Researcher: The target is a bacterial S-adenosylmethionine decarboxylase proenzyme: MEHLGRHLILEYWEATNLDNPELTERALTEAALAGGATLLSVRTHQFAPQGVSGVAIIAESHISIHTWPEYNYAAVDIFTCGDRVDPHKMDEVLSRYFRPKRKNITEMLRGLRMEDEVGEDVTADLPEIAAVEAGQL

The starting nanobody, numbered sequentially along its chain, is: QVQLQESGGGLVQPGGSLRLSCAASGSLDDKYYVGWYRQVPGKERELVATILSDDKKTFADSARGRFTISRGNAKNTVYLQMNNLKPEDTAVYYCWSLKLGSSTESTWGQGTQVTVSS

Here is the predicted structure of the unmutated complex.
């Protein structure tokens, strides 16, 4: 079986610095660089009364974050393709900025491809694909 | 949006040195991340070295210990000093920048060829 990408889904609990769009922009930029990604753009948005959404577009896909300062929580996505980039280095940088005391990491292999039998369509309407074991932490 | 222009590429023997320069159309002050990527035909661009907004520097493993990155005194120039060059360093080298403080796109130069050959 082959996969097209790796998707780290991270839960940052008991985190800090969650309501600062400039810091979030810096964190996303430095995470992309530390992982060896080709950084294309970065955007952040601060919500009222609080919270930040941010995304870094990389040639290898993306890094995103959405924060809930009121719960000391951030939801982080790191999606990468190819072998050149290291999403765990990206998590390390983000963790230095947001300092979660508790993390949960789920890694999913995306675009998992299986050989079809001749003349059969695997499924047109079923979105569910079983994740490879690493994506079920 | 600044425009970037590389220079200093060329042909050099293994073990030699080159200094690449990147000239910007405006100041690359402390609100800019700046750096260098390189690309071999048929492959993706890869990071070589960066200067972060606080003057911290990062290097790809392939460059660490051999390459140095610096800003010029005039604030519109970035240099990549490449020492102990190897054939594997042959590529087109691109200057790169990103301005902090708003939703922005990366800016790329047109590239300068570096060829390391006997």
């Amino acid at each position: 079986m082959e996969h097209l990408g790796r998707h780290l889904i991270l839960e940052y609990w008991e985190a800090t610095n969650l309501d600062n769009p400039e810091l979030t922009e810096r964190a996303l930029t430095e995470a992309a660089l530390a992982g060896g990604a080709t950084l294309l753009s970065v955007r952040t948005h601060q919500f009222a009364p609080q919270g930040v959404s941010g995304v870094a577009i990389i040639a290898e896909s993306h890094i995103s974050i959405h924060t809930w300062p009121e719960y000391n929580y951030a939801a982080v996505d790191i999606f990468t393709c190819g072998d050149r980039v290291d999403p765990h280095k990206m998590d390390e940088v983000l963790s230095r900025y947001f300092r979660p005391k508790r993390k949960n990491i789920t890694e999913m292999l995306r675009g998992l491809r299986m050989e079809d039998e001749v003349g059969e369509d695997v499924t047109a309407d079923l979105p569910e694909i079983a994740a490879v074991e690493a994506g079920q932490l | 949006q600044v425009q970037l222009q590389e220079s200093g590429g060329g042909l050099v023997q293994p073990g030699g040195s080159l200094r690449l320069s990147c000239a910007a159309s405006g100041s690359l002050d402390d609100k800019y991340y700046v750096g260098w990527y390189r690309q071999v035909p048929g492959k993706e661009r890869e990071l070589v070295a960066t200067i972060l907004s606080d003057d911290k520097k990062t290097f790809a493993d392939s460059a660490r210990g051999r390459f140095t990155i610096s800003r010029g005194n005039a604030k519109n120039t970035v240099y990549l000093q490449m020492n102990n060059l190897k054939p594997e360093d042959t590529a087109v080298y691109y200057c790169w920048s990103l301005k902090l403080g708003s939703s922005t796109e990366s800016t790329w130069g047109q590239g300068t060829q570096v060829t390391v050959s006997s």

Modeller: None of these binders has been made or tested; all structures and binding effects are predictions.

Researcher: In which direction do Y33→F in the binder's CDR1 and G101→H in CDR3 push binding?

Modeller: Downward, by prediction, so the starting design remains the template. Y33 packs against target T29, E30 and L33 and hydrogen-bonds to E30, while G101's backbone bonds to target E25. The mutant has no reliable placement. Phenylalanine lacks the bonding hydroxyl, and histidine may crowd its site, but either could be responsible.

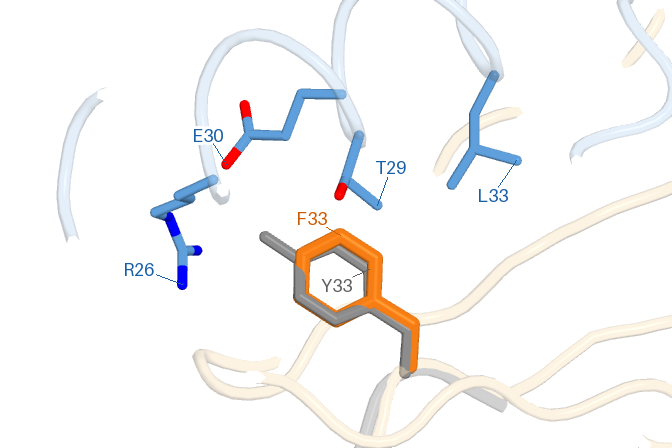
Y33→F beside target R26, T29, E30 and L33, with the old side chain gray, the new one orange and the target blue. Dashes in these pictures mark polar contacts in a single prediction; the text counts only contacts that most of the models share.

Researcher: With L98→I in CDR3, would the binder hold on more firmly?

Modeller: Yes, much more firmly in the model, and this becomes the template. Leucine rests against target T29, on a helix, whereas isoleucine meets L39. Branching closer to the backbone probably suits this hydrophobic neighbour better.

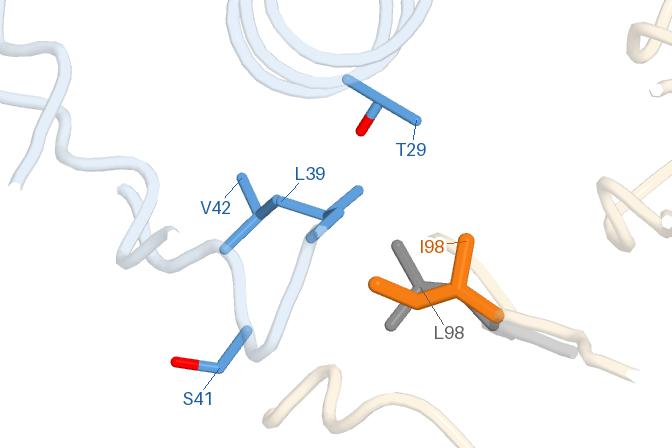
L98→I with target T29, L39, S41 and V42.

Researcher: Is binding gained or reduced with L52→I in CDR2 and T104→S in CDR3?

Modeller: Gained, as computed, and both carry forward. Position 52 gives up its packing on target E30, while binder K56 picks up a salt bridge to E30 and a hydrogen bond to target Y97. S104 keeps the backbone pairing with target V42 and adds a hydrogen bond to E25. The credit can't be divided between the substitutions.

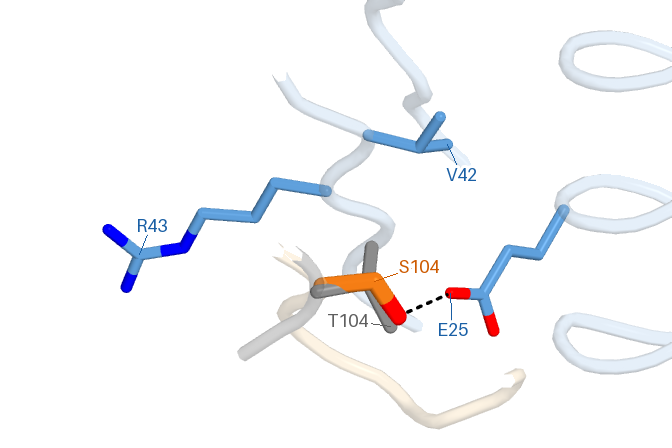
T104→S with target E25, V42 and R43.

Researcher: Do W96→V and S104→Y, both in CDR3, disrupt association?

Modeller: Yes, severe disruption is predicted, with no dependable bound arrangement. Binder W96 covers target L33 and L39, a hydrophobic patch that valine is probably too small to span. Tyrosine also adds bulk where S104 bonds to target E25 and V42.

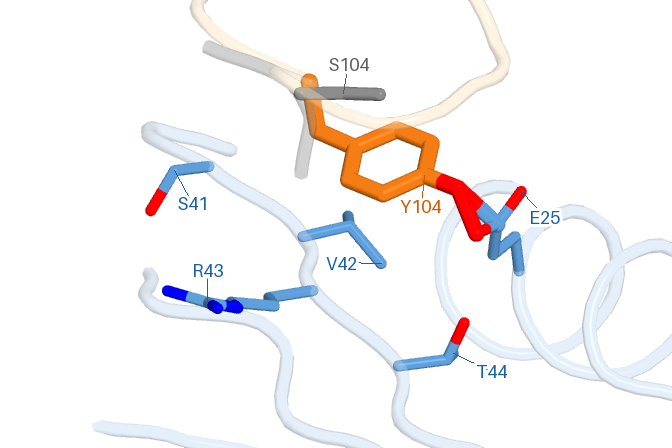
S104→Y with target E25, S41, V42, R43 and T44.

Researcher: Which way do K56→T in CDR2 and S103→N in CDR3 move binding?

Modeller: Nowhere much; the prediction stays put, as does the template. Threonine loses the lysine's bonds to target E30 and Y97. Asparagine packs against and hydrogen-bonds to target R43, which serine only grazes. The effects may cancel, or both may be minor.

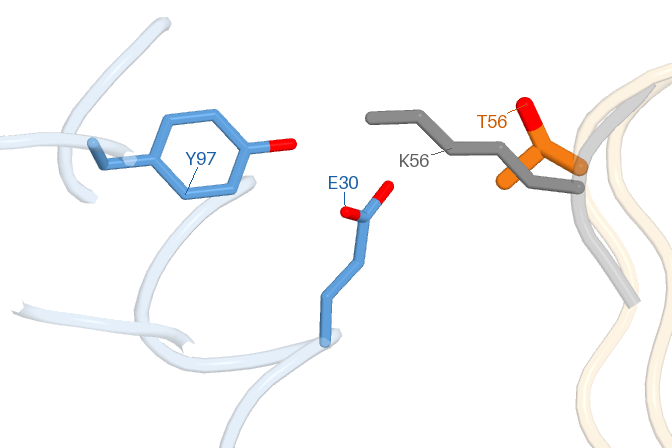
K56→T with target E30 and Y97.

Researcher: Would Y33→S, K56→R and, in CDR3, L100→Y give a firmer hold?

Modeller: No, a far weaker one is expected. Serine loses Y33's packing and hydrogen bond. Arginine keeps the salt bridge to target E30 but brings positive charge near target R96. Y100 adds target T29 to leucine's contacts with E25 and R26, while binder I52 gains contact with E30 and I98 leaves S41. Losing the ring at 33 is a plausible cause, though not an isolated one.

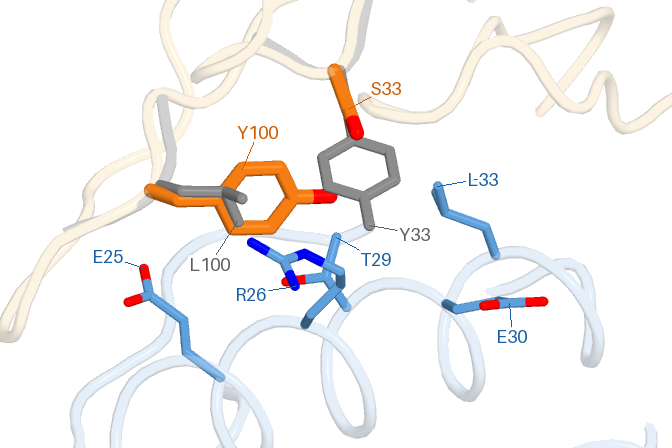
L100→Y and Y33→S with target E25, R26, T29, E30 and L33.

Researcher: Is binding gained or reduced with S106→A in CDR3?

Modeller: Neither; predicted binding is about the same, and the template keeps serine for now. Alanine drops the hydroxyl's bonds to the backbone of target L39 and L40, but retains the packing and backbone pairing with L40. The hydroxyl seems dispensable.

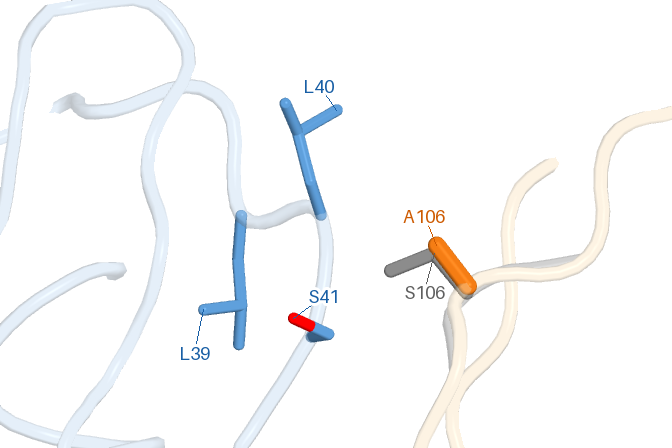
S106→A with target L39, L40 and S41.

Researcher: Do G101→Y and S106→T disrupt association?

Modeller: Yes, heavily, according to the model. Y101 keeps the backbone bond to target E25, packs on E22 and R26, and hydrogen-bonds to R26. T106 still pairs with target L40 but loses the bond to L39, and binder L100 comes away from E25. The added bulk may distort the loop, though the contacts don't explain so large a drop.

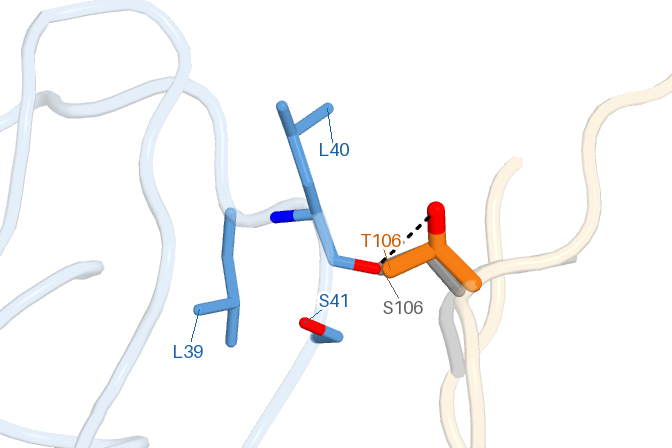
S106→T with target L39, L40 and S41.

Researcher: Where do I98→V and S102→M in CDR3 push binding?

Modeller: Sharply downward, in the prediction. I98 packs on target L39 and S41, while the shorter valine only brushes T29 and L39. M102 gains a backbone bond to target T44, which serine hardly reaches. I suspect the lost packing, although the two changes aren't separated.

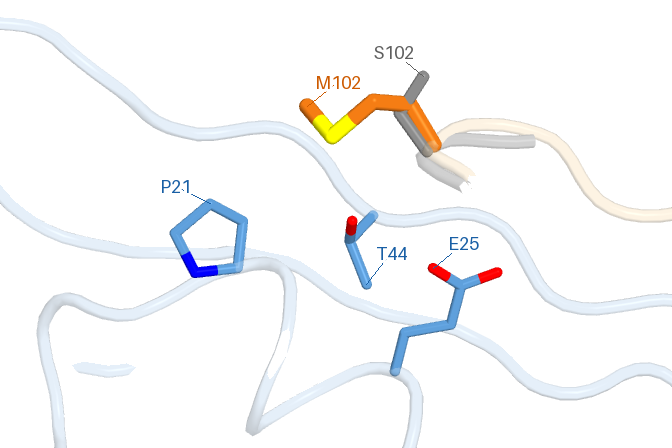
S102→M with target P21, E25 and T44.

Researcher: Would the binder grip more firmly with K56→S, G101→S and S106→A?

Modeller: Yes, the computed grip is firmer, and all three enter the template. S56 loses the lysine's bonds to target E30 and Y97, while S101 and A106 preserve the backbone bonds to E25 and L40. These contacts don't account for the gain. S106→A alone is neutral, which suggests the other substitutions or the combination; serine might stiffen the loop relative to glycine.

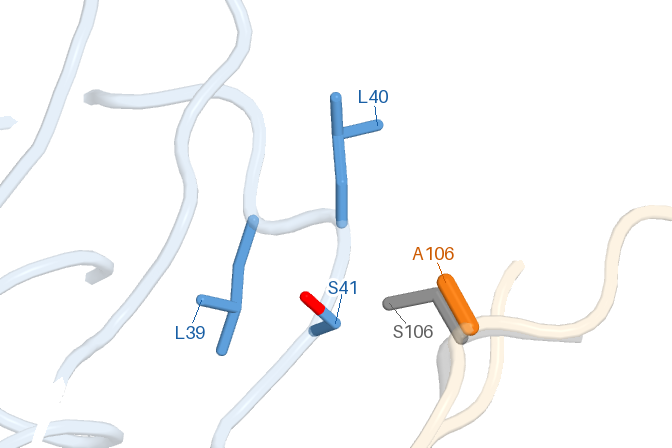
S106→A with target L39, L40 and S41.

Researcher: Is binding gained or reduced with T50→E in CDR2 and S104→E?

Modeller: Greatly reduced, by prediction, with no trustworthy docking. T50 packs against target L33, an unwelcoming neighbour for a charge. S104 pairs with target V42, and a glutamate there might be repelled by nearby E25. Either could do the damage.

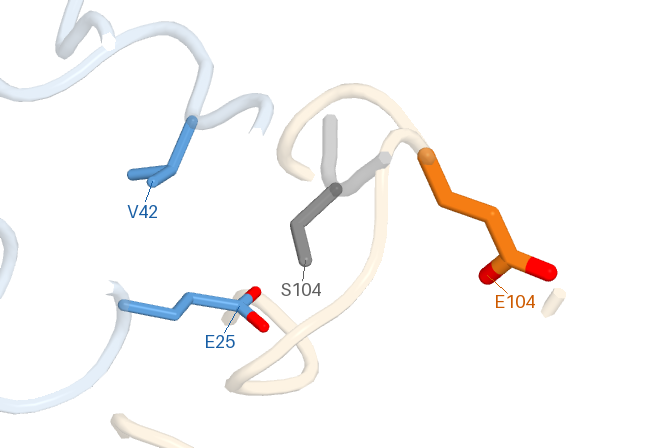
S104→E, laid onto the template's pose, with target E25 and V42.

Researcher: Does S104→Y by itself disrupt association?

Modeller: Yes, modelled association weakens. Tyrosine keeps the backbone bond to target V42 and adds packing on R43, but binder S102 loses the backbone bond to T44 that it has in this template. The ring probably nudges the loop off the target's strand.

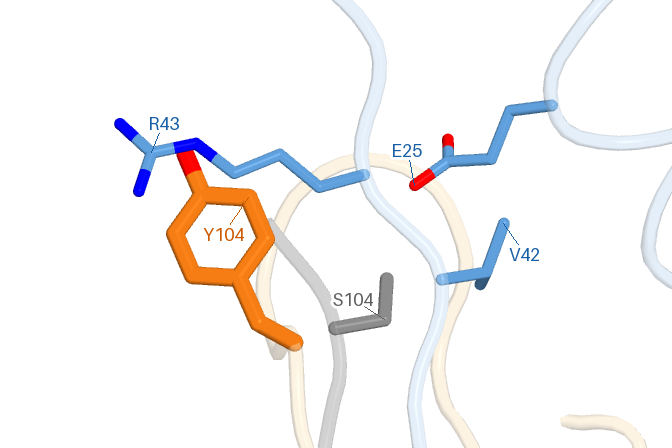
S104→Y with target E25, V42 and R43.

Researcher: In which direction do Y33→T, S103→Q and A106→V push binding?

Modeller: Far downward, as computed, and the mutant's position is uncertain. Threonine is unlikely to replace Y33's reach across target T29, E30 and L33. Valine adds branching where A106 pairs with target L40, and glutamine replaces a serine that skims V42 and R43. No single cause can be assigned.

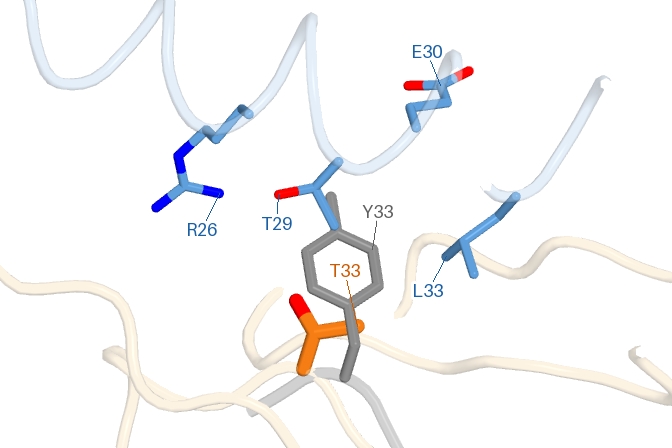
Y33→T with target R26, T29, E30 and L33.

Researcher: Would K31→E in CDR1 tighten the hold?

Modeller: No, the predicted hold is much looser, without a convincing bound structure. K31 has only glancing contact with target E22, but charge acts at a distance. Reversing it probably turns attraction to this glutamate-bearing helix into repulsion.

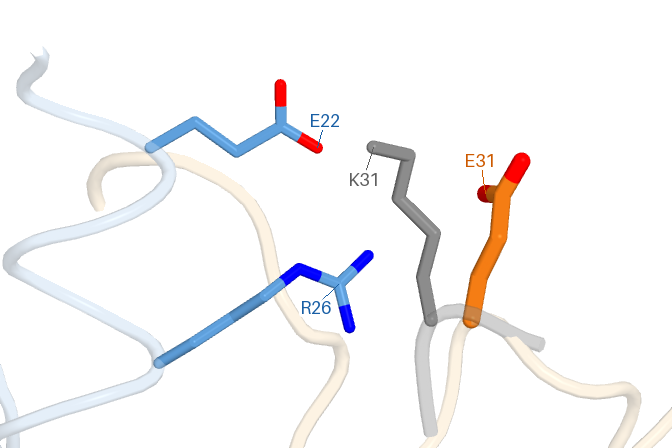
K31→E, laid onto the template's pose, with target E22 and R26.

Researcher: Is binding gained or reduced with K31→D and I98→V?

Modeller: Strongly reduced in the model, again with no settled placement. Aspartate puts negative charge near target E22, as glutamate does, and valine shortens the side chain that packs on L39 and S41. Both fit earlier losses, though their shares are unknown.

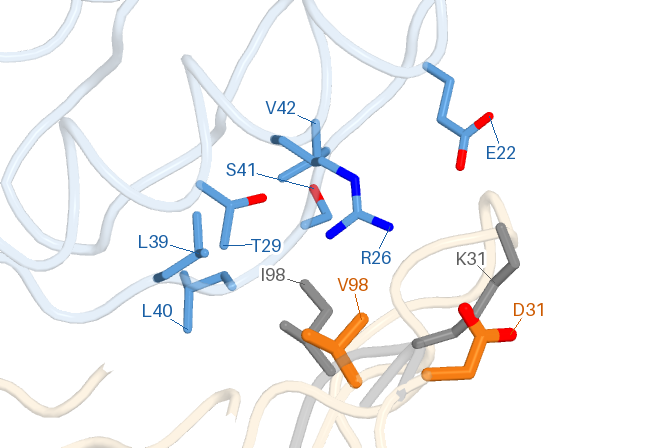
I98→V and K31→D, laid onto the template's pose, with target E22, R26, T29, L39, L40, S41 and V42.

Researcher: Do T58→D in CDR2, S102→T and S104→Q disrupt association?

Modeller: Yes, a large disruption is predicted. D58 loses threonine's faint contact with target L33 and A34, and T102 loses the backbone bond to T44. Q104 keeps its bond to target V42 and packs on V42 and R43. As with tyrosine, a larger residue at 104 accompanies loss of the T44 bond, though here the other substitutions may contribute.

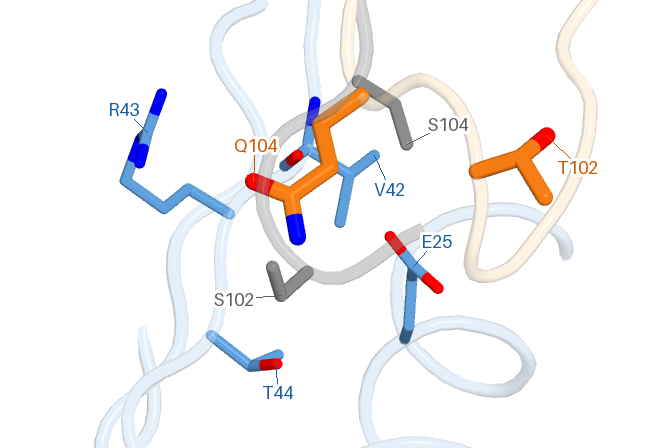
S104→Q and S102→T with target E25, V42, R43 and T44.

Researcher: Which design comes out best, and what does this target want?

Modeller: The best carries L52→I, K56→S, L98→I, G101→S, T104→S and S106→A, and is predicted to bind far better than the start: QVQLQESGGGLVQPGGSLRLSCAASGSLDDKYYVGWYRQVPGKERELVATIISDDSKTFADSARGRFTISRGNAKNTVYLQMNNLKPEDTAVYYCWSIKLSSSSEATWGQGTQVTVSS

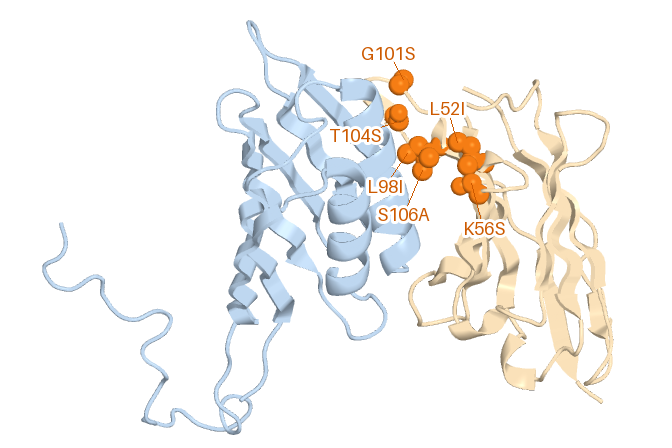
The whole final complex, with the target pale blue, the binder pale orange and side chains that differ from the start as orange spheres.

Modeller: The predictions favor a CDR3 lying along the target's strand, with small residues at binder 102, 104 and 106 pairing backbones with T44, V42 and L40. They favor hydrophobic cover of target L33 and L39 by binder W96 and I98, helped by L47 and T50; isoleucine at 98 is the clearest single gain. Binder Y33, L100 and S101 meet the target's helix, and every mutant lacking Y33 fares worse, though none changes it alone. Framework Y37, R45 and W108, untested here, hold the target's loop around T38.

The salt bridge from binder 56 and the hydroxyl at 106 appear dispensable. The predictions argue against negative charge at binder 31 and bulk at 104 and, less certainly, against large residues at 101, smaller ones at 96 or 98, and acidic ones facing target L33.